# Editing a minibinder against PqqD, one residue at a time

The target is coenzyme PQQ synthesis protein D (PqqD) from Actinomycetes: MTIRLRDDVSLTETDDGSGVLLDERSGEYWQLNASGLTTLRMSLAGAAEQDIAGALVPEDPAGERVSLGRAVLDVRELVEQLVASGLVVRG

The starting design is a 90-residue minibinder: PSERERKFERAIRIAKKLNKVIEEFLKPFGLSFPVEVPLEEFDDEYIRELREKLREKVKDYLKSEEEVEEYADRFEEKLKKVKEEVEKEQ

The predicted pose of the binder on its target:
Amino acid sequence: MTIRLRDDVSLTETDDGSGVLLDERSGEYWQLNASGLTTLRMSLAGAAEQDIAGALVPEDPAGERVSLGRAVLDVRELVEQLVASGLVVRG
Amino acid sequence: PSERERKFERAIRIAKKLNKVIEEFLKPFGLSFPVEVPLEEFDDEYIRELREKLREKVKDYLKSEEEVEEYADRFEEKLKKVKEEVEKEQ
């Protein structure tokens, strides 16, 4: 999966690990919580959904695939939301 | 400072407050909750959507439907307080 920020969208990372997106066309701001920022950053870097999901639930002592599988769906959902909001484009 | 810089600084403050509330309620369970929040349209309807998302996430980690609803109610109340603080800064 290859994504990039739309040309008129900028990302600012805050010191608490969250992020702010500015859509320069609309002048609107969006918040990403800490896991949302991780998802976006890793997605922009070309990471696979499974690797992103692993970062969101990193210390699963049982190593349960159900926990990871749910996180993969969360990652996919956020990326879909970012595309629908016009902040991200698929390559 | 320009209006644009003022809006940006405000967006940063709101984003941190939202992140803090979300972490407070999800971190005890180690659950993923990646979300985007439209800061210009952060209203009661959107807060209710976040509440329902959280409720579904914590549902199996609490002991009763009453505890789940109470937890979700506290989450929603904290988000509404952030919304009120944002409105006062205008």

The binder's first helix lies across the target's strands, near Thr12, Tyr29 and Gln31. A short binder strand and the loop after it run alongside target residues Tyr29 to Asn33, next to a largely hydrophobic patch formed by the target's Trp30, Leu78 and Leu82. Lysines on the binder's second helix pair with the target's Asp74 and Glu77.

All structures and binding effects here are computed, not measured. Each variant makes one edit to the reference, the best design so far.

## Variant 1: p.Phe8Lys

Binder Phe8, in the first helix, rests against target Thr12 and Tyr29. With lysine there, the design is predicted to bind better and becomes the reference.

Lys8 touches both residues and adds a hydrogen bond to Thr12, although binder Ile12 and Pro34 lose contact with target Val20 and Leu78, respectively. This spot may suit a side chain that offers a polar group as well as packing.

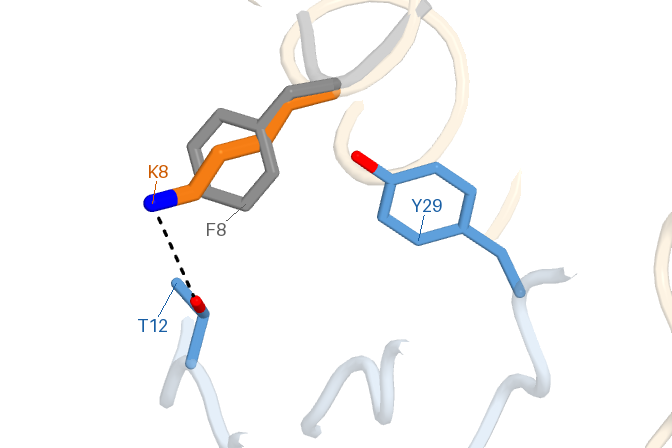
p.Phe8Lys beside target Thr12 and Tyr29, with the old side chain gray, the new one orange and target residues blue. Only one of the repeated predictions is pictured each time, with dashes for its possible hydrogen bonds; the description keeps to bonds found in a majority of the models.

## Variant 2: p.Val35His

On the binder strand, Val35 sits against target Asn33 and hydrogen-bonds to it through the backbone. The modelled interface deteriorates sharply with histidine.

The backbone bonds survive, but the packing against Asn33 is gone. A polar ring probably fits less well than compact valine, whose branched shape also favors strands.

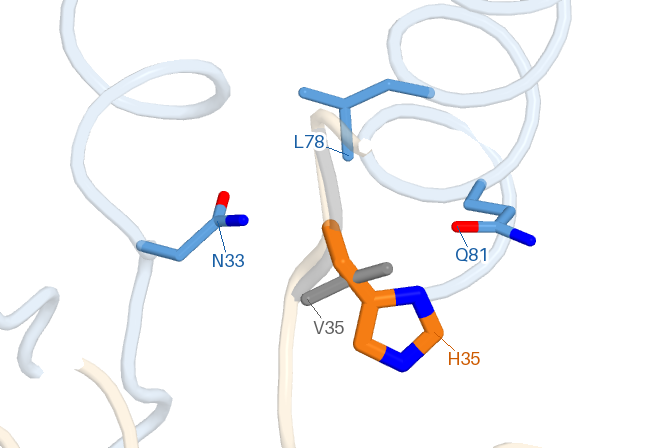
p.Val35His with target Asn33, Leu78 and Gln81.

## Variant 3: p.Val37Met

Binder Val37, just past the strand, shares a backbone hydrogen bond with target Gln31. The methionine variant is predicted to bind worse.

Met37 keeps that bond and adds packing against Gln31, so the contacts do not explain the loss. Valine stays.

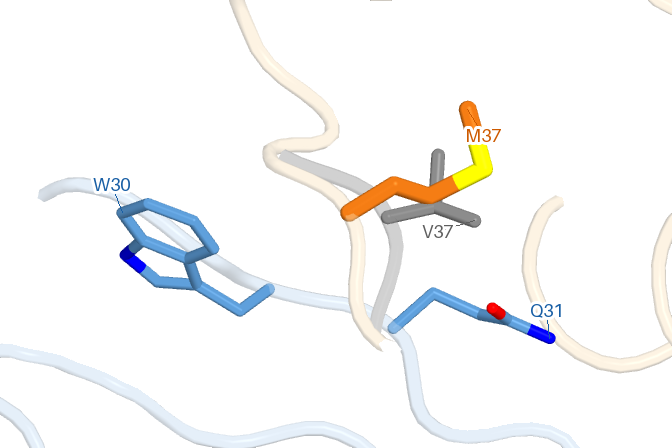
p.Val37Met with target Trp30 and Gln31.

## Variant 4: p.Lys57Ile

From the binder's second helix, Lys57 forms a salt bridge with target Asp74. Isoleucine makes predicted binding worse.

Ile57 touches target Arg70 instead, and Asp74 loses both the salt bridge and its hydrogen bond with binder Ser32. A nonpolar contact seems a poor trade for these partners of an acidic side chain.

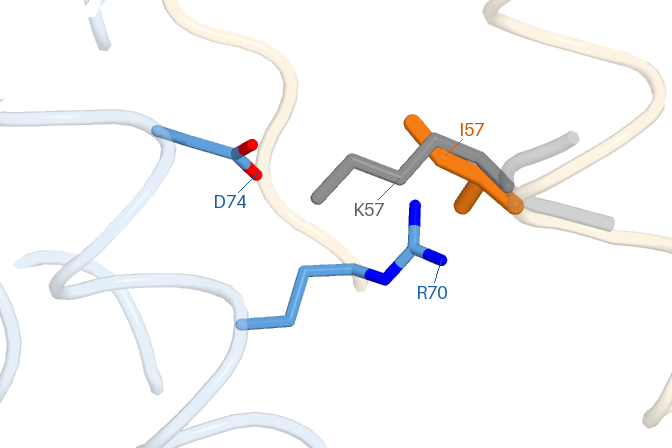
p.Lys57Ile with target Arg70 and Asp74.

## Variant 5: p.Val35Leu

This edit lengthens binder Val35, which lies against target Asn33, while keeping it hydrophobic. The variant is predicted to bind far worse.

Like histidine, leucine retains the backbone bonds but loses the packing. Binder Asn19 also loses contact with Asn33, and binder Ser32 its bond to target Asp74. Together, the two substitutions suggest that valine's shape matters more than hydrophobicity alone.

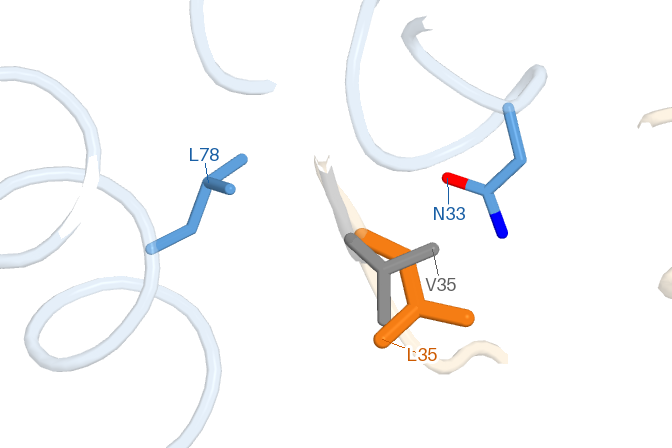
p.Val35Leu with target Asn33 and Leu78.

## Variant 6: p.Lys8His

Binder Lys8 touches target Thr12 and Tyr29 and hydrogen-bonds to the threonine. Histidine leaves predicted binding about the same, so the reference keeps lysine.

His8 has the same neighbors but bonds to Tyr29, and a salt bridge appears between binder Asp60 and target Arg70. Either polar side chain appears to serve here.

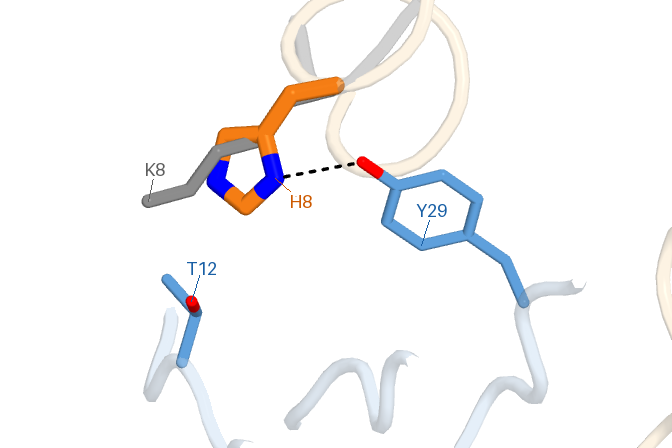
p.Lys8His with target Thr12 and Tyr29.

## Variant 7: p.Glu36Phe

Glu36 on the binder strand lies against target Trp30, Leu78, Gln81 and Leu82 and hydrogen-bonds to Ser85. With phenylalanine, the modelled interface holds roughly level, and the edit is not kept.

The ring reaches further into the hydrophobic patch, adding target Leu32 and Leu87. However, the Ser85 bond disappears, as do the bonds from binder Lys8 to target Thr12 and from binder Ala15 to target Gln31. Gains and losses may cancel.

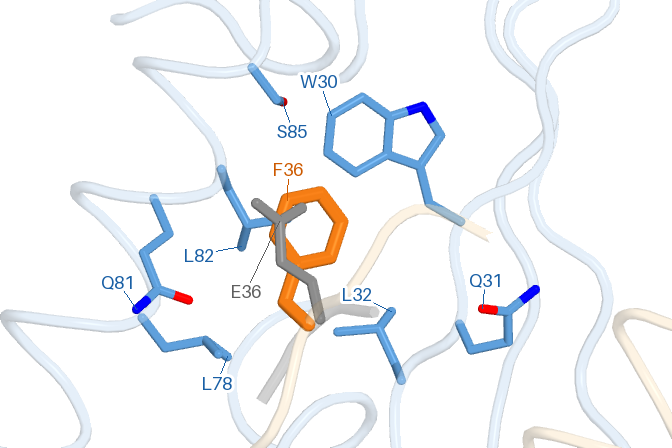
p.Glu36Phe with target Trp30, Gln31, Leu32, Leu78, Gln81, Leu82 and Ser85.

## Variant 8: p.Leu39Tyr

Binder loop residue Leu39 contacts target Tyr29, Trp30 and Gln31, and pairs its backbone with Tyr29. The tyrosine variant is predicted to bind about as well, and the reference stands.

Tyr39 has no stable contact with the target. The binder shifts, and its Asn19 and Glu23 gain hydrogen bonds to target Gln31 and Asn33, respectively, which may compensate.

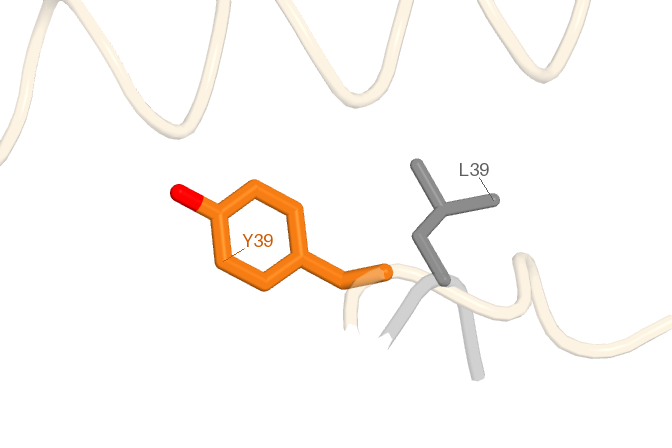
p.Leu39Tyr, with the old binder laid onto the new pose and no target residue near enough to draw.

## Variant 9: p.Asn19Leu

In the binder's first helix, Asn19 hydrogen-bonds to target Asp16 and the backbone of Ala34, and touches Ser18 and Asn33. Predicted binding is far worse with leucine.

The binder can no longer be placed on the target with confidence, so its new contacts are unknown. Leucine is similar in size but its side chain cannot hydrogen-bond, which suggests that the amide is an anchor.

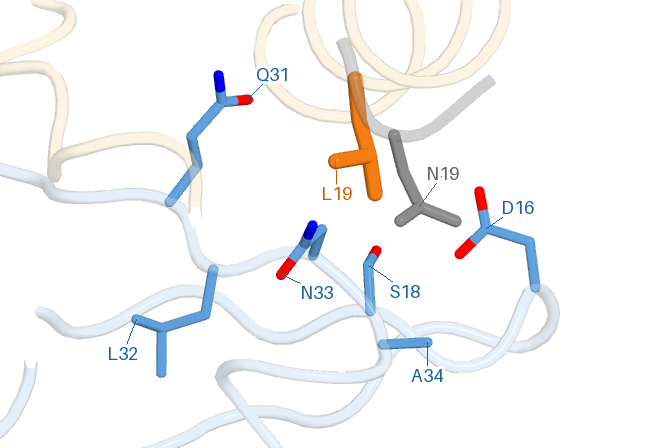
p.Asn19Leu with target Asp16, Ser18, Gln31, Leu32, Asn33 and Ala34.

## Variant 10: p.Lys7Val

Binder Lys7, also in the first helix, runs along target Tyr29 and hydrogen-bonds to the backbone of Gly27. With valine, the modelled interface deteriorates.

Val7 still touches Tyr29, but the Gly27 bond is lost, along with the backbone pairing of binder Val35 and target Asn33. The position probably benefits from lysine's reach and polar tip, and valine is also less suited to helices.

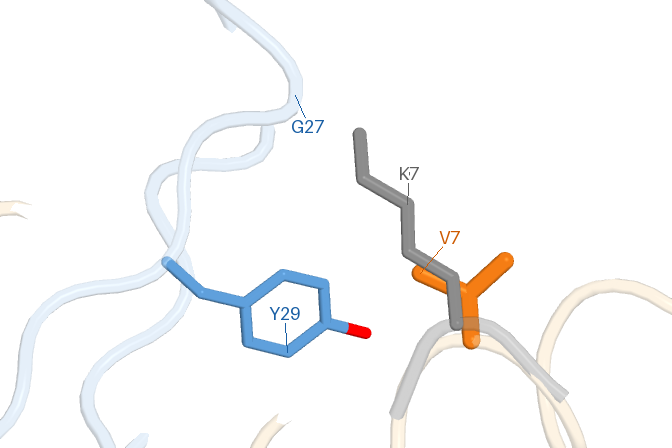
p.Lys7Val with target Gly27 and Tyr29.

## Variant 11: p.Ala15Thr

Ala15, in the same binder helix, touches target Gln31 and bonds to it through the backbone. The threonine variant is predicted to bind worse.

Thr15 still touches Gln31 and adds target Val20, but loses the hydrogen bond. The branched side chain may crowd a close approach between helix and target.

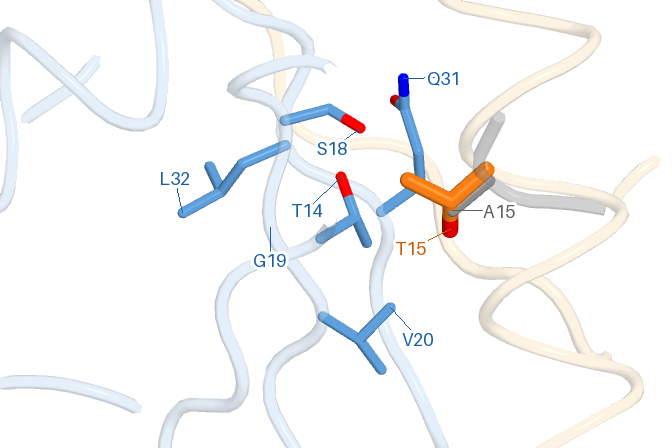
p.Ala15Thr with target Thr14, Ser18, Gly19, Val20, Gln31 and Leu32.

## Variant 12: p.Leu39Ala

This edit trims binder Leu39, which spans target Tyr29, Trp30 and Gln31. The modelled interface deteriorates greatly.

Ala39 makes backbone bonds to Tyr29 and Gln31 but packs only against Tyr29. Binder Ala15 loses its bond to Gln31, and binder Val35 its backbone pairing with target Asn33. Leucine's bulk probably supports this pose; the tyrosine variant may have escaped the cost by shifting to another.

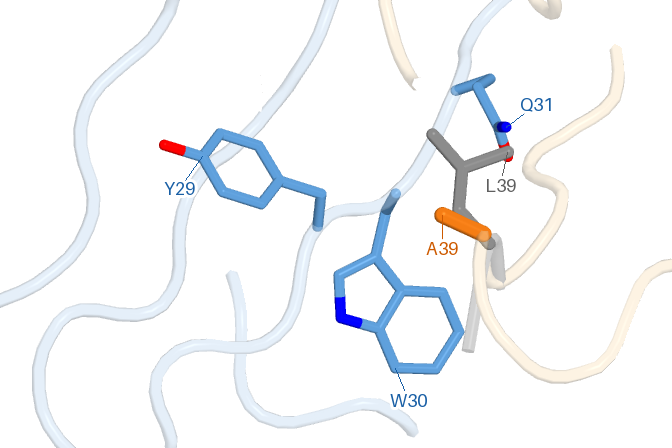
p.Leu39Ala with target Tyr29, Trp30 and Gln31.

## Variant 13: p.Pro34Leu

At the start of the binder strand, Pro34 touches target Ser35, Leu56 and Asp74. The modelled interface improves with leucine, and this variant, which also carries Lys8, becomes the reference.

The pose shifts, and Leu34 settles among target Trp30, Leu32, Gln81, Leu82 and Leu87, roughly where binder Glu36 was. The backbone pairing slides by two residues: binder Phe33, Val35 and Val37 now meet target Asn33, Gln31 and Tyr29. Binder Lys8 leaves target Thr12, while binder Asn19 and Glu23 gain bonds to target Gln31 and Ala34.

Burying leucine in the hydrophobic patch is a plausible reason, though removing proline's backbone constraint may also help.

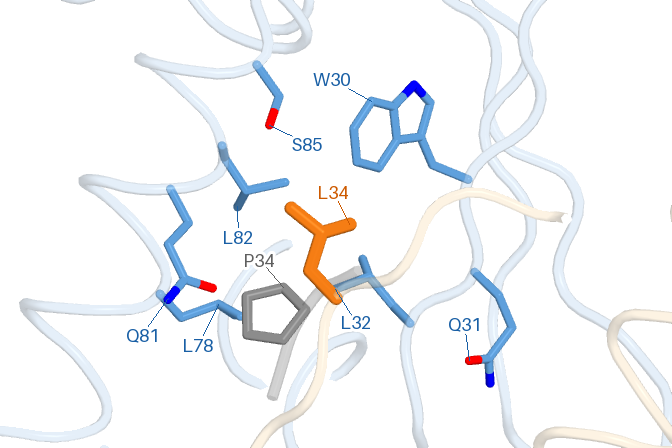
p.Pro34Leu, with the old binder laid onto the new pose, beside target Trp30, Gln31, Leu32, Leu78, Gln81, Leu82 and Ser85.

## Variant 14: p.Glu36Phe

In the new reference, binder Glu36 touches target Trp30 and the like-charged Glu28. With phenylalanine in this setting, the design is predicted to bind worse.

The pose shifts again as Phe36 takes the patch it occupied in variant 7, and the new bonds from binder Asn19 and Glu23 disappear. Phe36 and Leu34 probably compete for one site, which would explain why a previously neutral edit now has a cost.

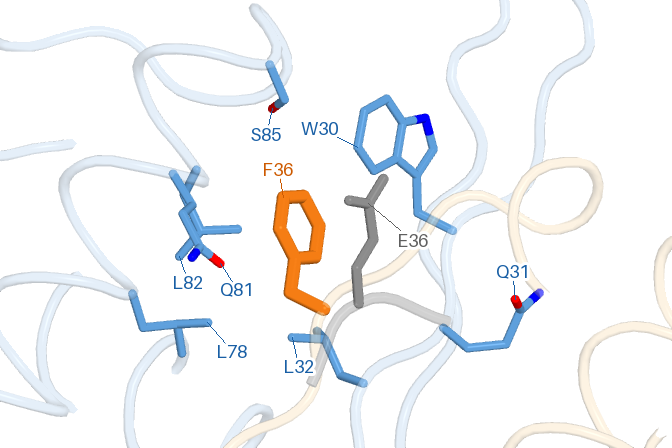
p.Glu36Phe, with the old binder laid onto the new pose, beside target Trp30, Gln31, Leu32, Leu78, Gln81, Leu82 and Ser85.

## Variant 15: p.Leu62Ala

Leu62, in a binder loop, only grazes target Arg65. Predicted binding is essentially unchanged with alanine, and leucine stays.

Ala62 makes no lasting target contact, while the backbone of binder Tyr61 gains a bond to Arg65. The side chain at position 62 seems to contribute little.

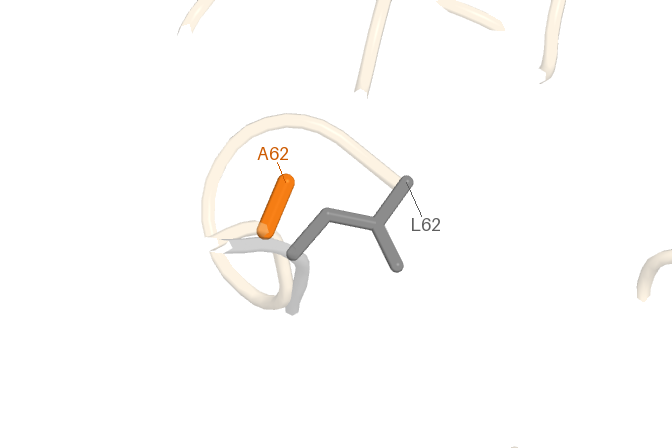
p.Leu62Ala, with no target residue near enough to draw.

## Variant 16: p.Glu36Arg

This edit reverses the charge of binder Glu36, beside target Glu28 and Trp30. The modelled interface neither improves nor deteriorates appreciably, so the reference is retained.

Arg36 touches Trp30 but forms no salt bridge with Glu28. One like-charge pairing goes, while another appears between binder Lys63 and target Arg65. Charge at position 36 may matter little in this pose.

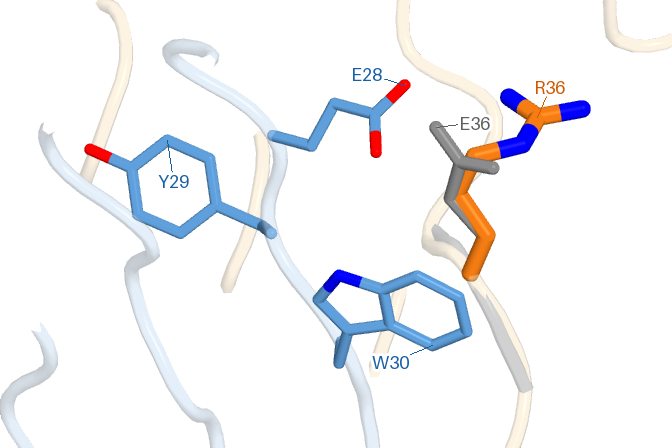
p.Glu36Arg with target Glu28, Tyr29 and Trp30.

## The final design

The best design is variant 13, carrying p.Phe8Lys and p.Pro34Leu. It is predicted to bind far better than the start, and its interface is modelled with confidence.

Its sequence is: PSERERKKERAIRIAKKLNKVIEEFLKPFGLSFLVEVPLEEFDDEYIRELREKLREKVKDYLKSEEEVEEYADRFEEKLKKVKEEVEKEQ

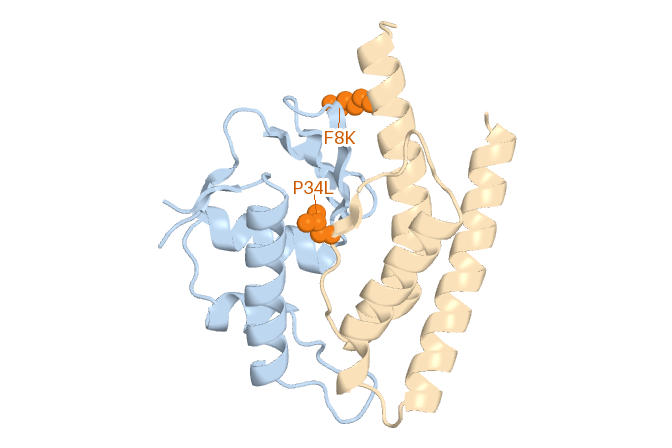
The final complex, with the target pale blue, the binder pale orange and the side chains that differ from the start as orange spheres.

## What this target wants from a binder

The predictions favor a binder strand paired with the target's backbone from Tyr29 to Asn33, with leucine at binder position 34 filling the patch around target Trp30, Leu32, Leu82 and Leu87. Around this core they favor polar binder side chains: Lys7 reaching target Gly27, Asn19 bonding to target Asp16, Lys57 pairing with target Asp74, and lysine or histidine at position 8.

They also favor small Ala15 and compact Val35 and Val37 on the binder, and leucine over alanine at position 39. These preferences, like the polar ones, come from before the strand slid and may differ in the final pose.

The edits to avoid, by these predictions, are replacing the polar anchors with hydrophobic residues, enlarging the compact positions, trimming Leu39, and adding a phenylalanine at position 36 when Leu34 already fills the patch.